The target was a DUF2971 domain-containing protein from Clostridia, and the sequence used may represent just one of its domains. Its binding site spanned strands, loops and helices, mixing nonpolar surface with acidic and basic side chains.

Target sequence: MDYLYHYTNLSALARILKNRTIRLNSLKNVDDLNELVSADYSKAGQYCFVSSWTSEKEESIPMWNMYSNMDGVRIRLPVNPFERYTWEDPLQKGSIITSYIPQKDLYRENMFPLIEDDILHKVNYTDDEQLLYPNLRREVQHGIHIGYYIEINKLGKNKNISWEFQKEWRYLLYFMPISLKDMLKEPKLTKRRMGERVRNNINVAQDDYFLKIREECLDELEILCAPKIDKGDRILLECLTQVYCPQAIIKDSMLRIR

The binder was a nanobody of 126 residues, which began as: QVQLQESGGGLVQAGGSLRLSCAASERLSDFGALGWFRQGPGKEREFAAAIRRSGGSTYYADSVKGRFTISRDNDKNTVYLQMNSLKPDDTAVYYCAADLMLSLLGTANEDWYDYWGQGTQVTVSS

A model of the two together, with the target as the first chain:
Amino acid sequence: MDYLYHYTNLSALARILKNRTIRLNSLKNVDDLNELVSADYSKAGQYCFVSSWTSEKEESIPMWNMYSNMDGVRIRLPVNPFERYTWEDPLQKGSIITSYIPQKDLYRENMFPLIEDDILHKVNYTDDEQLLYPNLRREVQHGIHIGYYIEINKLGKNKNISWEFQKEWRYLLYFMPISLKDMLKEPKLTKRRMGERVRNNINVAQDDYFLKIREECLDELEILCAPKIDKGDRILLECLTQVYCPQAIIKDSMLRIR
Amino acid sequence: QVQLQESGGGLVQAGGSLRLSCAASERLSDFGALGWFRQGPGKEREFAAAIRRSGGSTYYADSVKGRFTISRDNDKNTVYLQMNSLKPDDTAVYYCAADLMLSLLGTANEDWYDYWGQGTQVTVSS
């Protein structure tokens, strides 16, 4: 699989092209409100950040309607089109990390990332309630104290089978409501307090995050206009790409709809 | 409950090799990081090696780098520590540990590991 496709609107595309970024949005803001909830927490999905794509090259009328009112755009980019950064682990001297998250973003207050190498996941469509509403809490023992760990990375990977028409692939990031400074100072206490903050639905600092796109991937950008794109918007699209991405290929929908 | 069980310890001559195993009661893919720590006679427990879930990236303490190799077999739910060119200073109880939360950061910090095995003794003779 070499490419993924993203349905969006012209306004969002303008921000993508100007800023060279893809927005990942908290699950609290996505179409399926059931993704916000786990079996043991009412709003744990707020810590899971998603950009939704599909592997399907064929145009999808439902996707055009849902994400663009039949008048937006679809973009095509290579898989994993994001910049990667190399930095020293602030928690472990001599450990070199390569990540999609730049080192400066570790220092955001109340928004600490779960750093992983692989952020691309195929959505699993299921009726299994244990997968749709997982228990995230696991008990651990530290001497005479009982603590717990939150398996937040179980979220965002399963969707009810009624959404299967999307054939969705996701870029997933997880941000916890804690700060690096506290982890550096009191790692055991911060780990314990994270569970309390999740139980109390404490918000992270922002409900979106932006991944930087590699410039060579923008050279492969393909933009497909929706079947009902307004003629004025088509002109604006051409102007937008000439300014920010003159190499982008613009195509018109093969669908003929009145 | 996650359970970790080490095996493969024993007596070995300096310059020799030994392979430690750590069997997990759950799938290894459920852990963010898996690590080996060791405690020599009269010493505090120290980090030896770790392997992350994503990408299989590995980290080693300077004292073992180039001689030890951590690996995992997800089908067998087992983590391995291949120890080569062993020295008397490598004599220790070796502990397997697992962390569910942080897959990339702080893998040498024992405070992050939630689950621990009971340990296996490695003795390296002169």

Residues are numbered sequentially along each chain, not by an antibody scheme. All structures and binding effects described here were computed, and none was measured. The nanobody made most of its contacts through CDR3, with support from CDR1 and CDR2. Each candidate was built on the best design so far, called the reference, which at first was the starting design.

The first candidate carried R53S+Y59G in CDR2, where Arg53 formed a salt bridge with target Glu116 and Tyr59 rested against target Ser95. The model suggested that the pair hindered recognition of the target. No reliable bound arrangement emerged. Shortening both side chains probably removed useful contacts, although their separate effects were unknown.

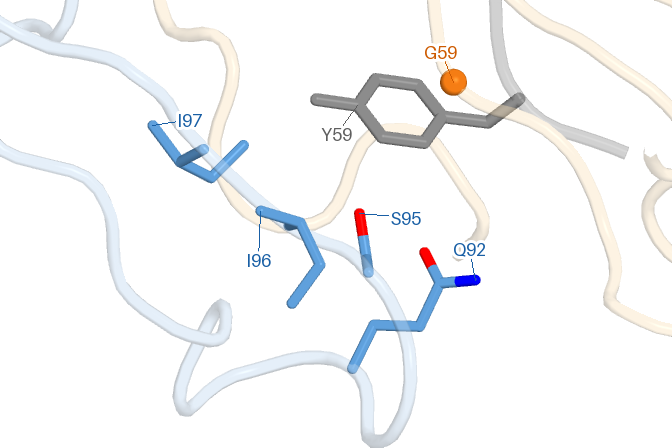
The Y59G edit beside target Gln92, Ser95, Ile96 and Ile97, with the old side chain gray, the new one orange and target residues blue. The close-ups each come from a single predicted structure, whose polar contacts are dashed; the text counts only contacts that most of the models share.

The edit L100R replaced a CDR3 leucine that lay against target Arg138 and Tyr149 and made a backbone hydrogen bond to the latter. Grafting it onto the reference was predicted to loosen its grip greatly. The nanobody could not be placed with confidence, plausibly because a positive charge next to target Arg138 substituted poorly for nonpolar packing.

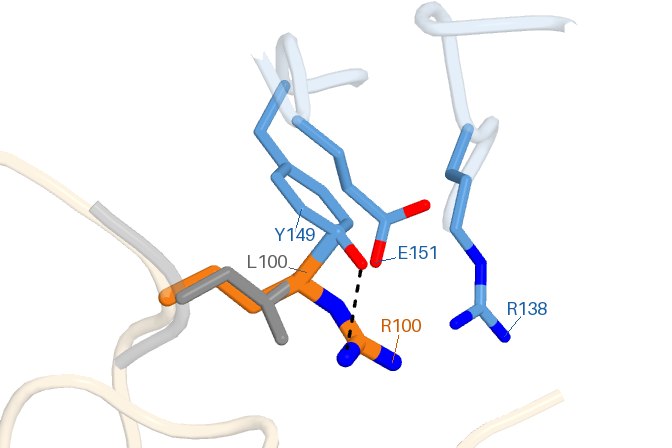
The L100R edit with target Arg138, Tyr149 and Glu151.

G106L added a side chain to a CDR3 glycine whose backbone hydrogen-bonded to target Asp89. Benchmarked against the reference, this variant ranked lower for predicted binding. Its bound geometry was uncertain, but leucine may have crowded the site or disfavored a backbone shape open to glycine.

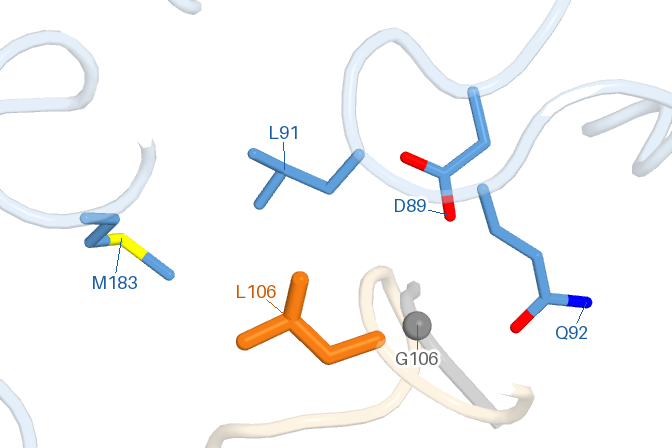
The G106L edit among target Asp89, Leu91, Gln92 and Met183.

In CDR2, G55W replaced a glycine that only grazed target Asp117. The modeled complex suggested that the edit loosened binding. The tryptophan lay against target Glu116 and Asp117, and binder Tyr59 gained contact with target Gly94. Covering acidic groups with a largely nonpolar ring may have cost more in lost hydration than the packing returned.

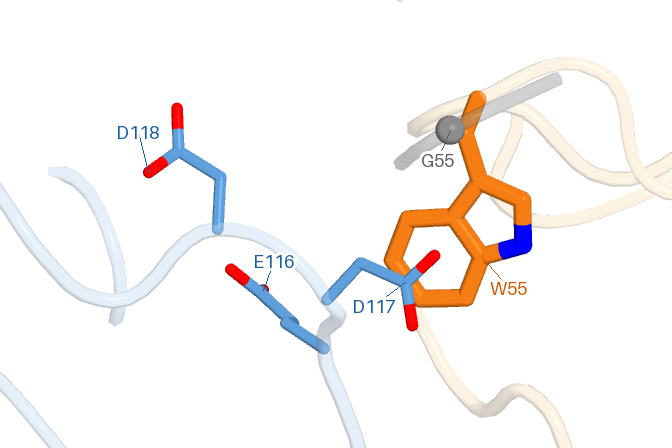
The G55W edit beside target Glu116, Asp117 and Asp118.

R52I+L100N changed CDR2 Arg52, which lightly touched target Ile97 and Asp117, and CDR3 Leu100, which leaned on target Arg138 and Tyr149. The model indicated that the combination hindered recognition, and it offered no dependable complex. Loss of the leucine's nonpolar surface was again a possible cause, though the arginine edit could also have contributed.

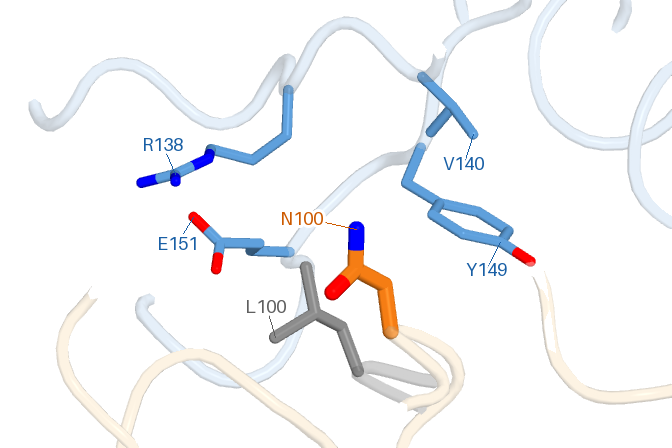
The L100N edit with target Arg138, Val140, Tyr149 and Glu151.

W112V+Y115R removed two aromatic residues from CDR3. Binder Trp112 contacted target Met183, Pro187 and Lys191, while binder Tyr115 touched target Val140. Introduced into the reference, the edits were predicted to weaken its grip. The resulting interface could not be resolved. Valine may have been too short, or arginine unsuited to a nonpolar neighbor, but the candidate did not separate these possibilities.

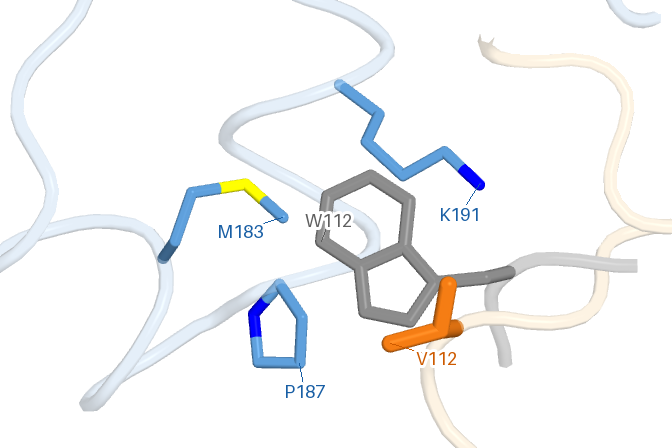
The W112V edit facing target Met183, Pro187 and Lys191.

D111E lengthened a CDR3 aspartate that lay against target Lys188 and formed a salt bridge with it. Compared with the reference, the variant ranked lower for computed binding. Glutamate kept the packing but not the salt bridge, and binder Thr107 lost its backbone hydrogen bond to target Gln92. With the charge unchanged, side-chain length appeared to matter.

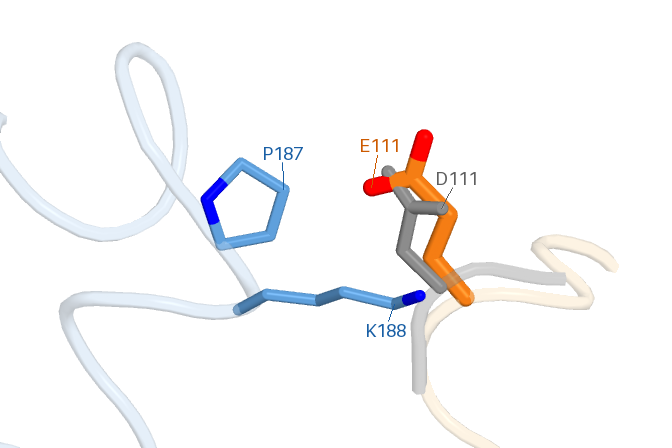
The D111E edit beside target Pro187 and Lys188.

W112L changed only the tryptophan that covered target Met183, Pro187 and Lys191. The modeled complex suggested that this edit tightened binding, and the candidate became the reference. Leucine retained contact with target Pro187 and the backbone hydrogen bond to target Lys191. Elsewhere, binder Met101 reached target Met183, binder Leu104 met target Asp117, and binder Asn109 hydrogen-bonded to the backbone of target Leu91. The smaller side chain probably let CDR3 settle differently, outweighing the loss of the binder's Arg53 salt bridge and of its Leu105 contact with target Ile97.

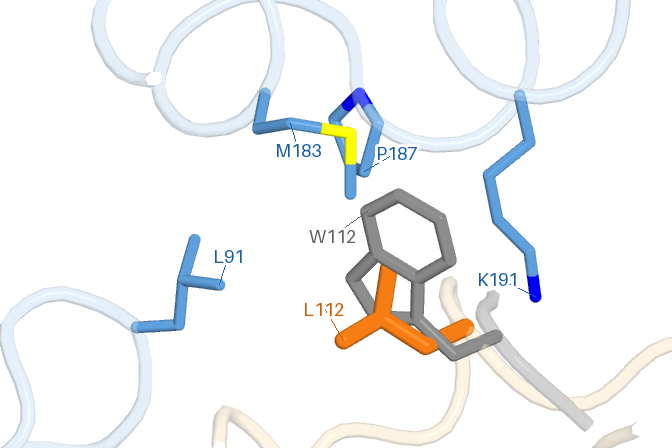
The W112L edit with target Leu91, Met183, Pro187 and Lys191.

With W112L carried forward, L104T altered a CDR3 leucine that touched target Ile97, Ile115, Glu116 and Asp117 and shared a backbone hydrogen bond with that Ile115. The model suggested that recognition was essentially unaffected, so the edit was not kept. Threonine gave up the packing but hydrogen-bonded to the backbone of target Ile115. Binder Arg53 regained its salt bridge and neighboring leucines gained contacts, while binder Ser103 and Asn109 lost hydrogen bonds. These changes apparently balanced.

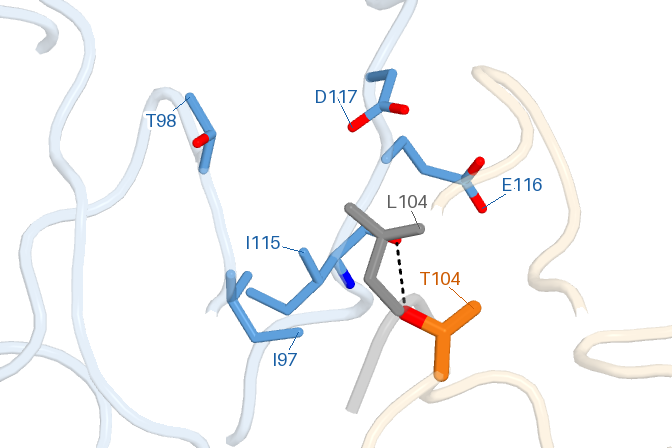
The L104T edit among target Ile97, Ile115, Glu116 and Asp117.

S103R replaced a CDR3 serine that touched target Leu114 and hydrogen-bonded to the backbone of target Ile115. Grafting it onto the reference left the predicted grip about the same, and the reference stood. Arginine formed a salt bridge with target Glu116 and hydrogen bonds with target Tyr149 and Asn153. Binder Leu105, however, exchanged target Leu91 and Phe112 for Ile97. That rearrangement and the cost of ordering a long side chain may have offset the new polar contacts.

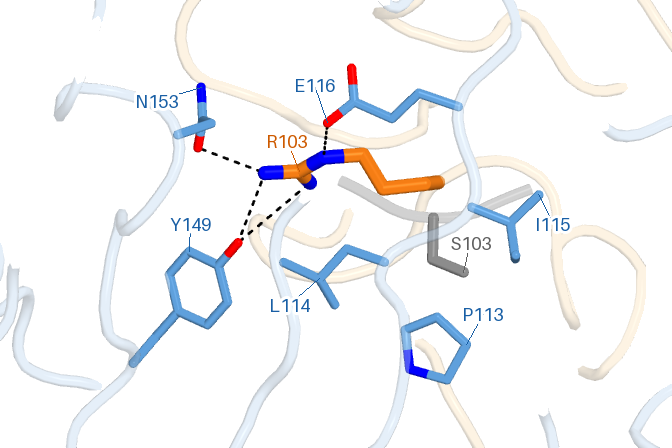
The S103R edit with target Leu114, Ile115, Glu116, Tyr149 and Asn153.

In CDR1, E26L replaced a glutamate that formed a salt bridge with target Arg138. Benchmarked against the reference, the variant ranked lower for predicted binding. Leucine scarcely reached the arginine, and contacts elsewhere were both gained and lost. The missing charge pair was the simplest likely explanation.

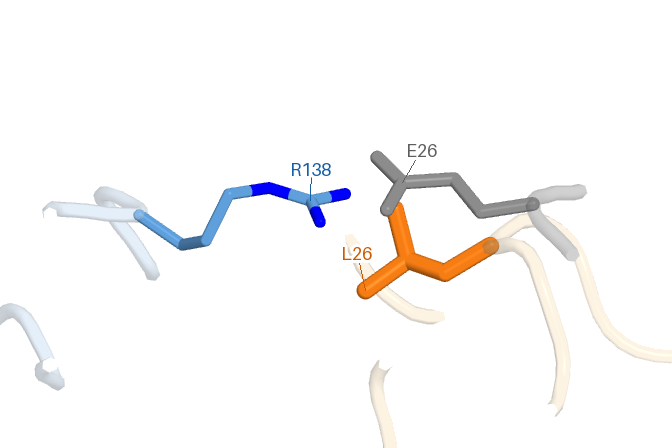
The E26L edit beside target Arg138.

A108I enlarged a CDR3 alanine that held target Gln92 through packing and a backbone hydrogen bond. The modeled complex pointed to looser binding than in the reference. Isoleucine preserved both interactions, but binder Met101 lost target Met183 and binder Leu104 lost target Glu116. The local contacts did not explain the result, although the branched side chain may have strained the loop.

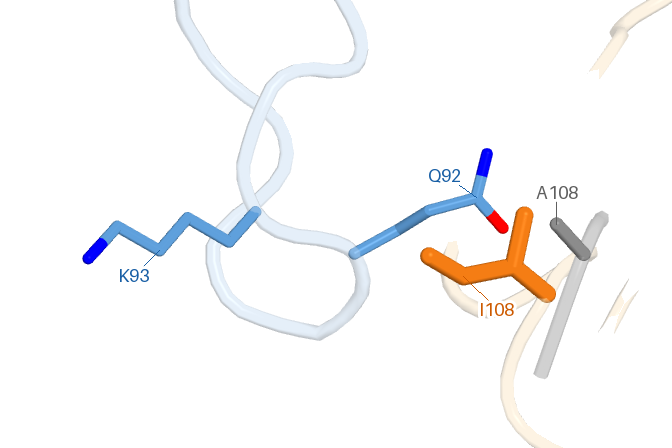
The A108I edit next to target Gln92 and Lys93.

L105F+Y113L combined two CDR3 edits. Binder Leu105 nestled among target Trp87, Asp89, Leu91, Phe112 and Ile115, whereas binder Tyr113 had no consistent target partner. The model suggested that the pair severely hindered recognition. Phenylalanine kept those neighbors except target Phe112, and the new Leu113 likewise found no lasting contact. The nanobody shifted, gaining CDR2 contacts while losing some at its Met101 and Leu104. The ring may have fitted poorly, or the tyrosine may have supported the loop from within.

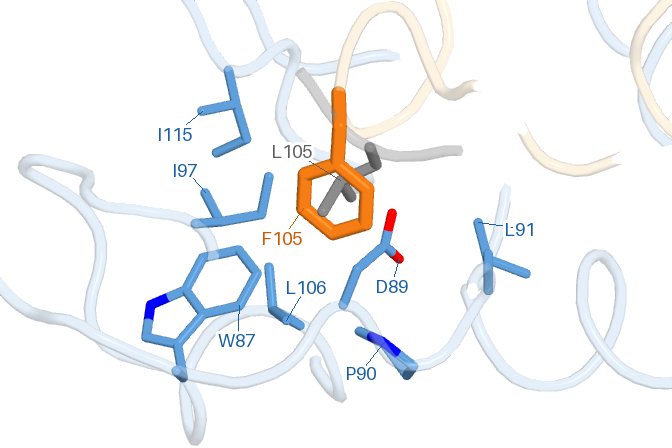
The L105F edit among target Trp87, Asp89, Leu91, Ile97 and Ile115.

D30E lengthened a CDR1 aspartate that paired with target Arg138 but also lay near the negative charge of target Glu151. Adding it to the reference left the modeled grip roughly unchanged, and it was not retained. Glutamate lost the salt bridge and stayed near the like charge, suggesting that this particular bridge contributed little overall.

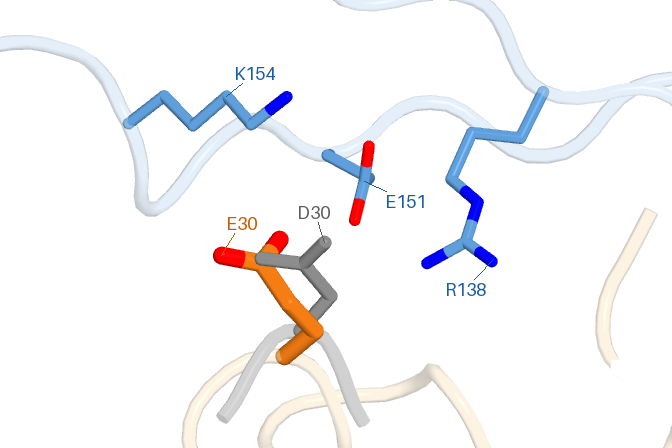
The D30E edit with target Arg138, Glu151 and Lys154.

L105K put lysine in place of the leucine surrounded by target Trp87, Asp89, Leu91, Phe112 and Ile115. Against the reference, this variant ranked far lower for predicted binding. No trustworthy placement was found. Burying a charge in this mostly hydrophobic pocket was probably costly, even with an aspartate nearby.

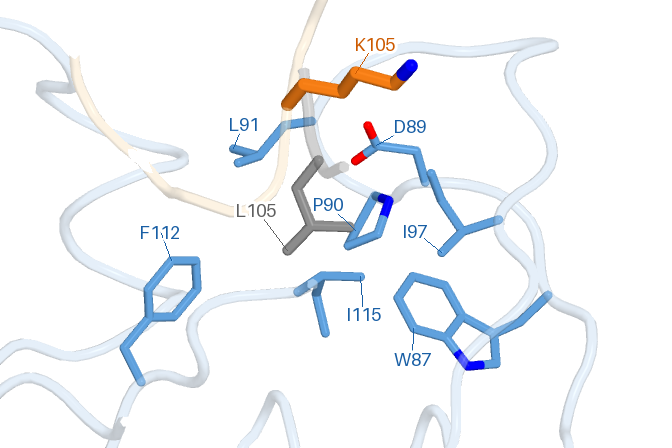
The L105K edit among target Trp87, Asp89, Leu91, Phe112 and Ile115.

R53N+L100D changed binder Arg53, which now sat near the positive charge of target Lys157, and binder Leu100, still against target Arg138 and Tyr149. The modeled complex suggested that the pair loosened binding. Asparagine made no stable contact. Aspartate touched target Tyr149, made a backbone hydrogen bond to it and formed a salt bridge with target Lys191, but no longer lay on target Arg138. The result fitted a preference for leucine at binder position 100, without isolating that edit.

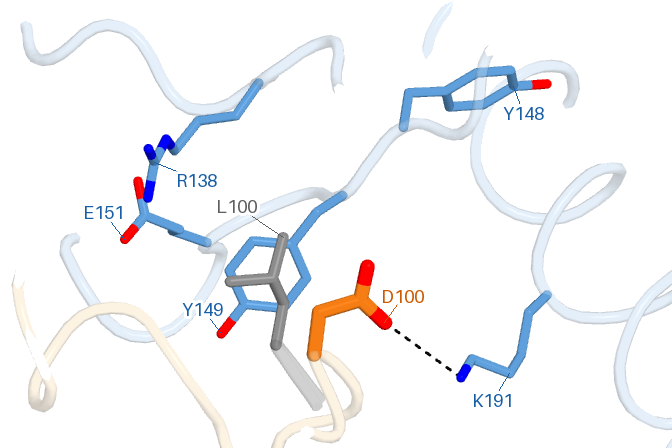
The L100D edit with target Arg138, Tyr149, Glu151 and Lys191.

D99N+L102N placed two asparagines in CDR3, where Asp99 formed a salt bridge with target Lys191 and Leu102 touched target Asn153. The model suggested that the pair enhanced recognition, and the candidate became the reference. Binder Asn99 held the lysine by a hydrogen bond, and binder Asn102 stayed against target Asn153. The binder's Met101, Leu104 and Leu105 lost contact with target Lys191, Glu116 and Asp89, respectively, so the contacts did not readily explain the gain. An amide may have suited the polar neighbor better than leucine, or been easier to bury than aspartate, but neither edit could be credited alone.

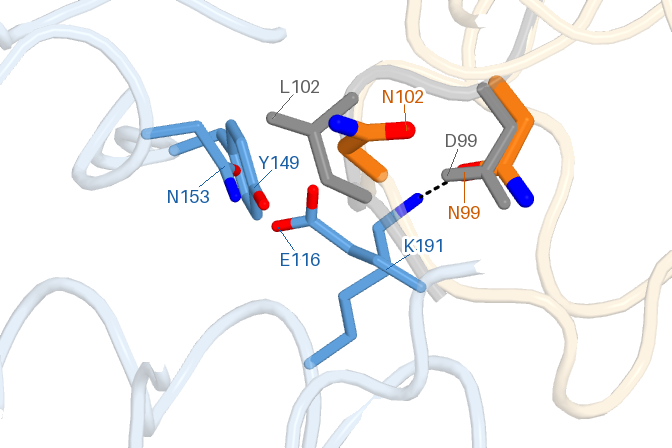
The D99N+L102N edits with target Glu116, Tyr149, Asn153 and Lys191.

The best design overall therefore carried D99N+L102N+W112L. It ranked far above the starting nanobody for predicted binding, and its interface was modeled with moderate confidence.

Final sequence: QVQLQESGGGLVQAGGSLRLSCAASERLSDFGALGWFRQGPGKEREFAAAIRRSGGSTYYADSVKGRFTISRDNDKNTVYLQMNSLKPDDTAVYYCAANLMNSLLGTANEDLYDYWGQGTQVTVSS

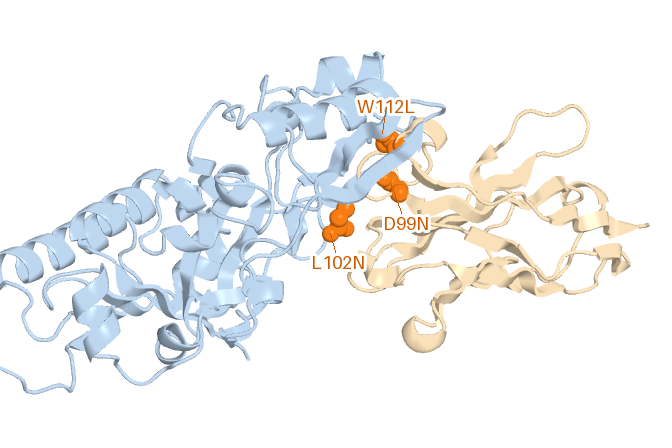
The whole final complex, with the target pale blue, the binder pale orange and the side chains that differ from the start as orange spheres.

Taken together, the predictions favored an interface carried by CDR3, with medium-sized nonpolar side chains at key positions: binder Leu100 against target Arg138 and Tyr149, binder Leu105 in the pocket of target Trp87, Phe112 and Ile115, and binder Leu112 against target Pro187 and Lys191. They favored keeping binder Gly106 and Ala108 small where the backbone bonded to target Asp89 and Gln92, retaining binder Glu26 and Asp111 near target Arg138 and Lys188, and pairing asparagines at binder positions 99 and 102. Binder positions 30, 103 and 104 tolerated the edits tried, without benefit. The changes to avoid, according to the predictions, were charges at binder positions 100 and 105, bulk at 55, 106 and 108, a nonpolar residue at 26 and a longer acid at 111.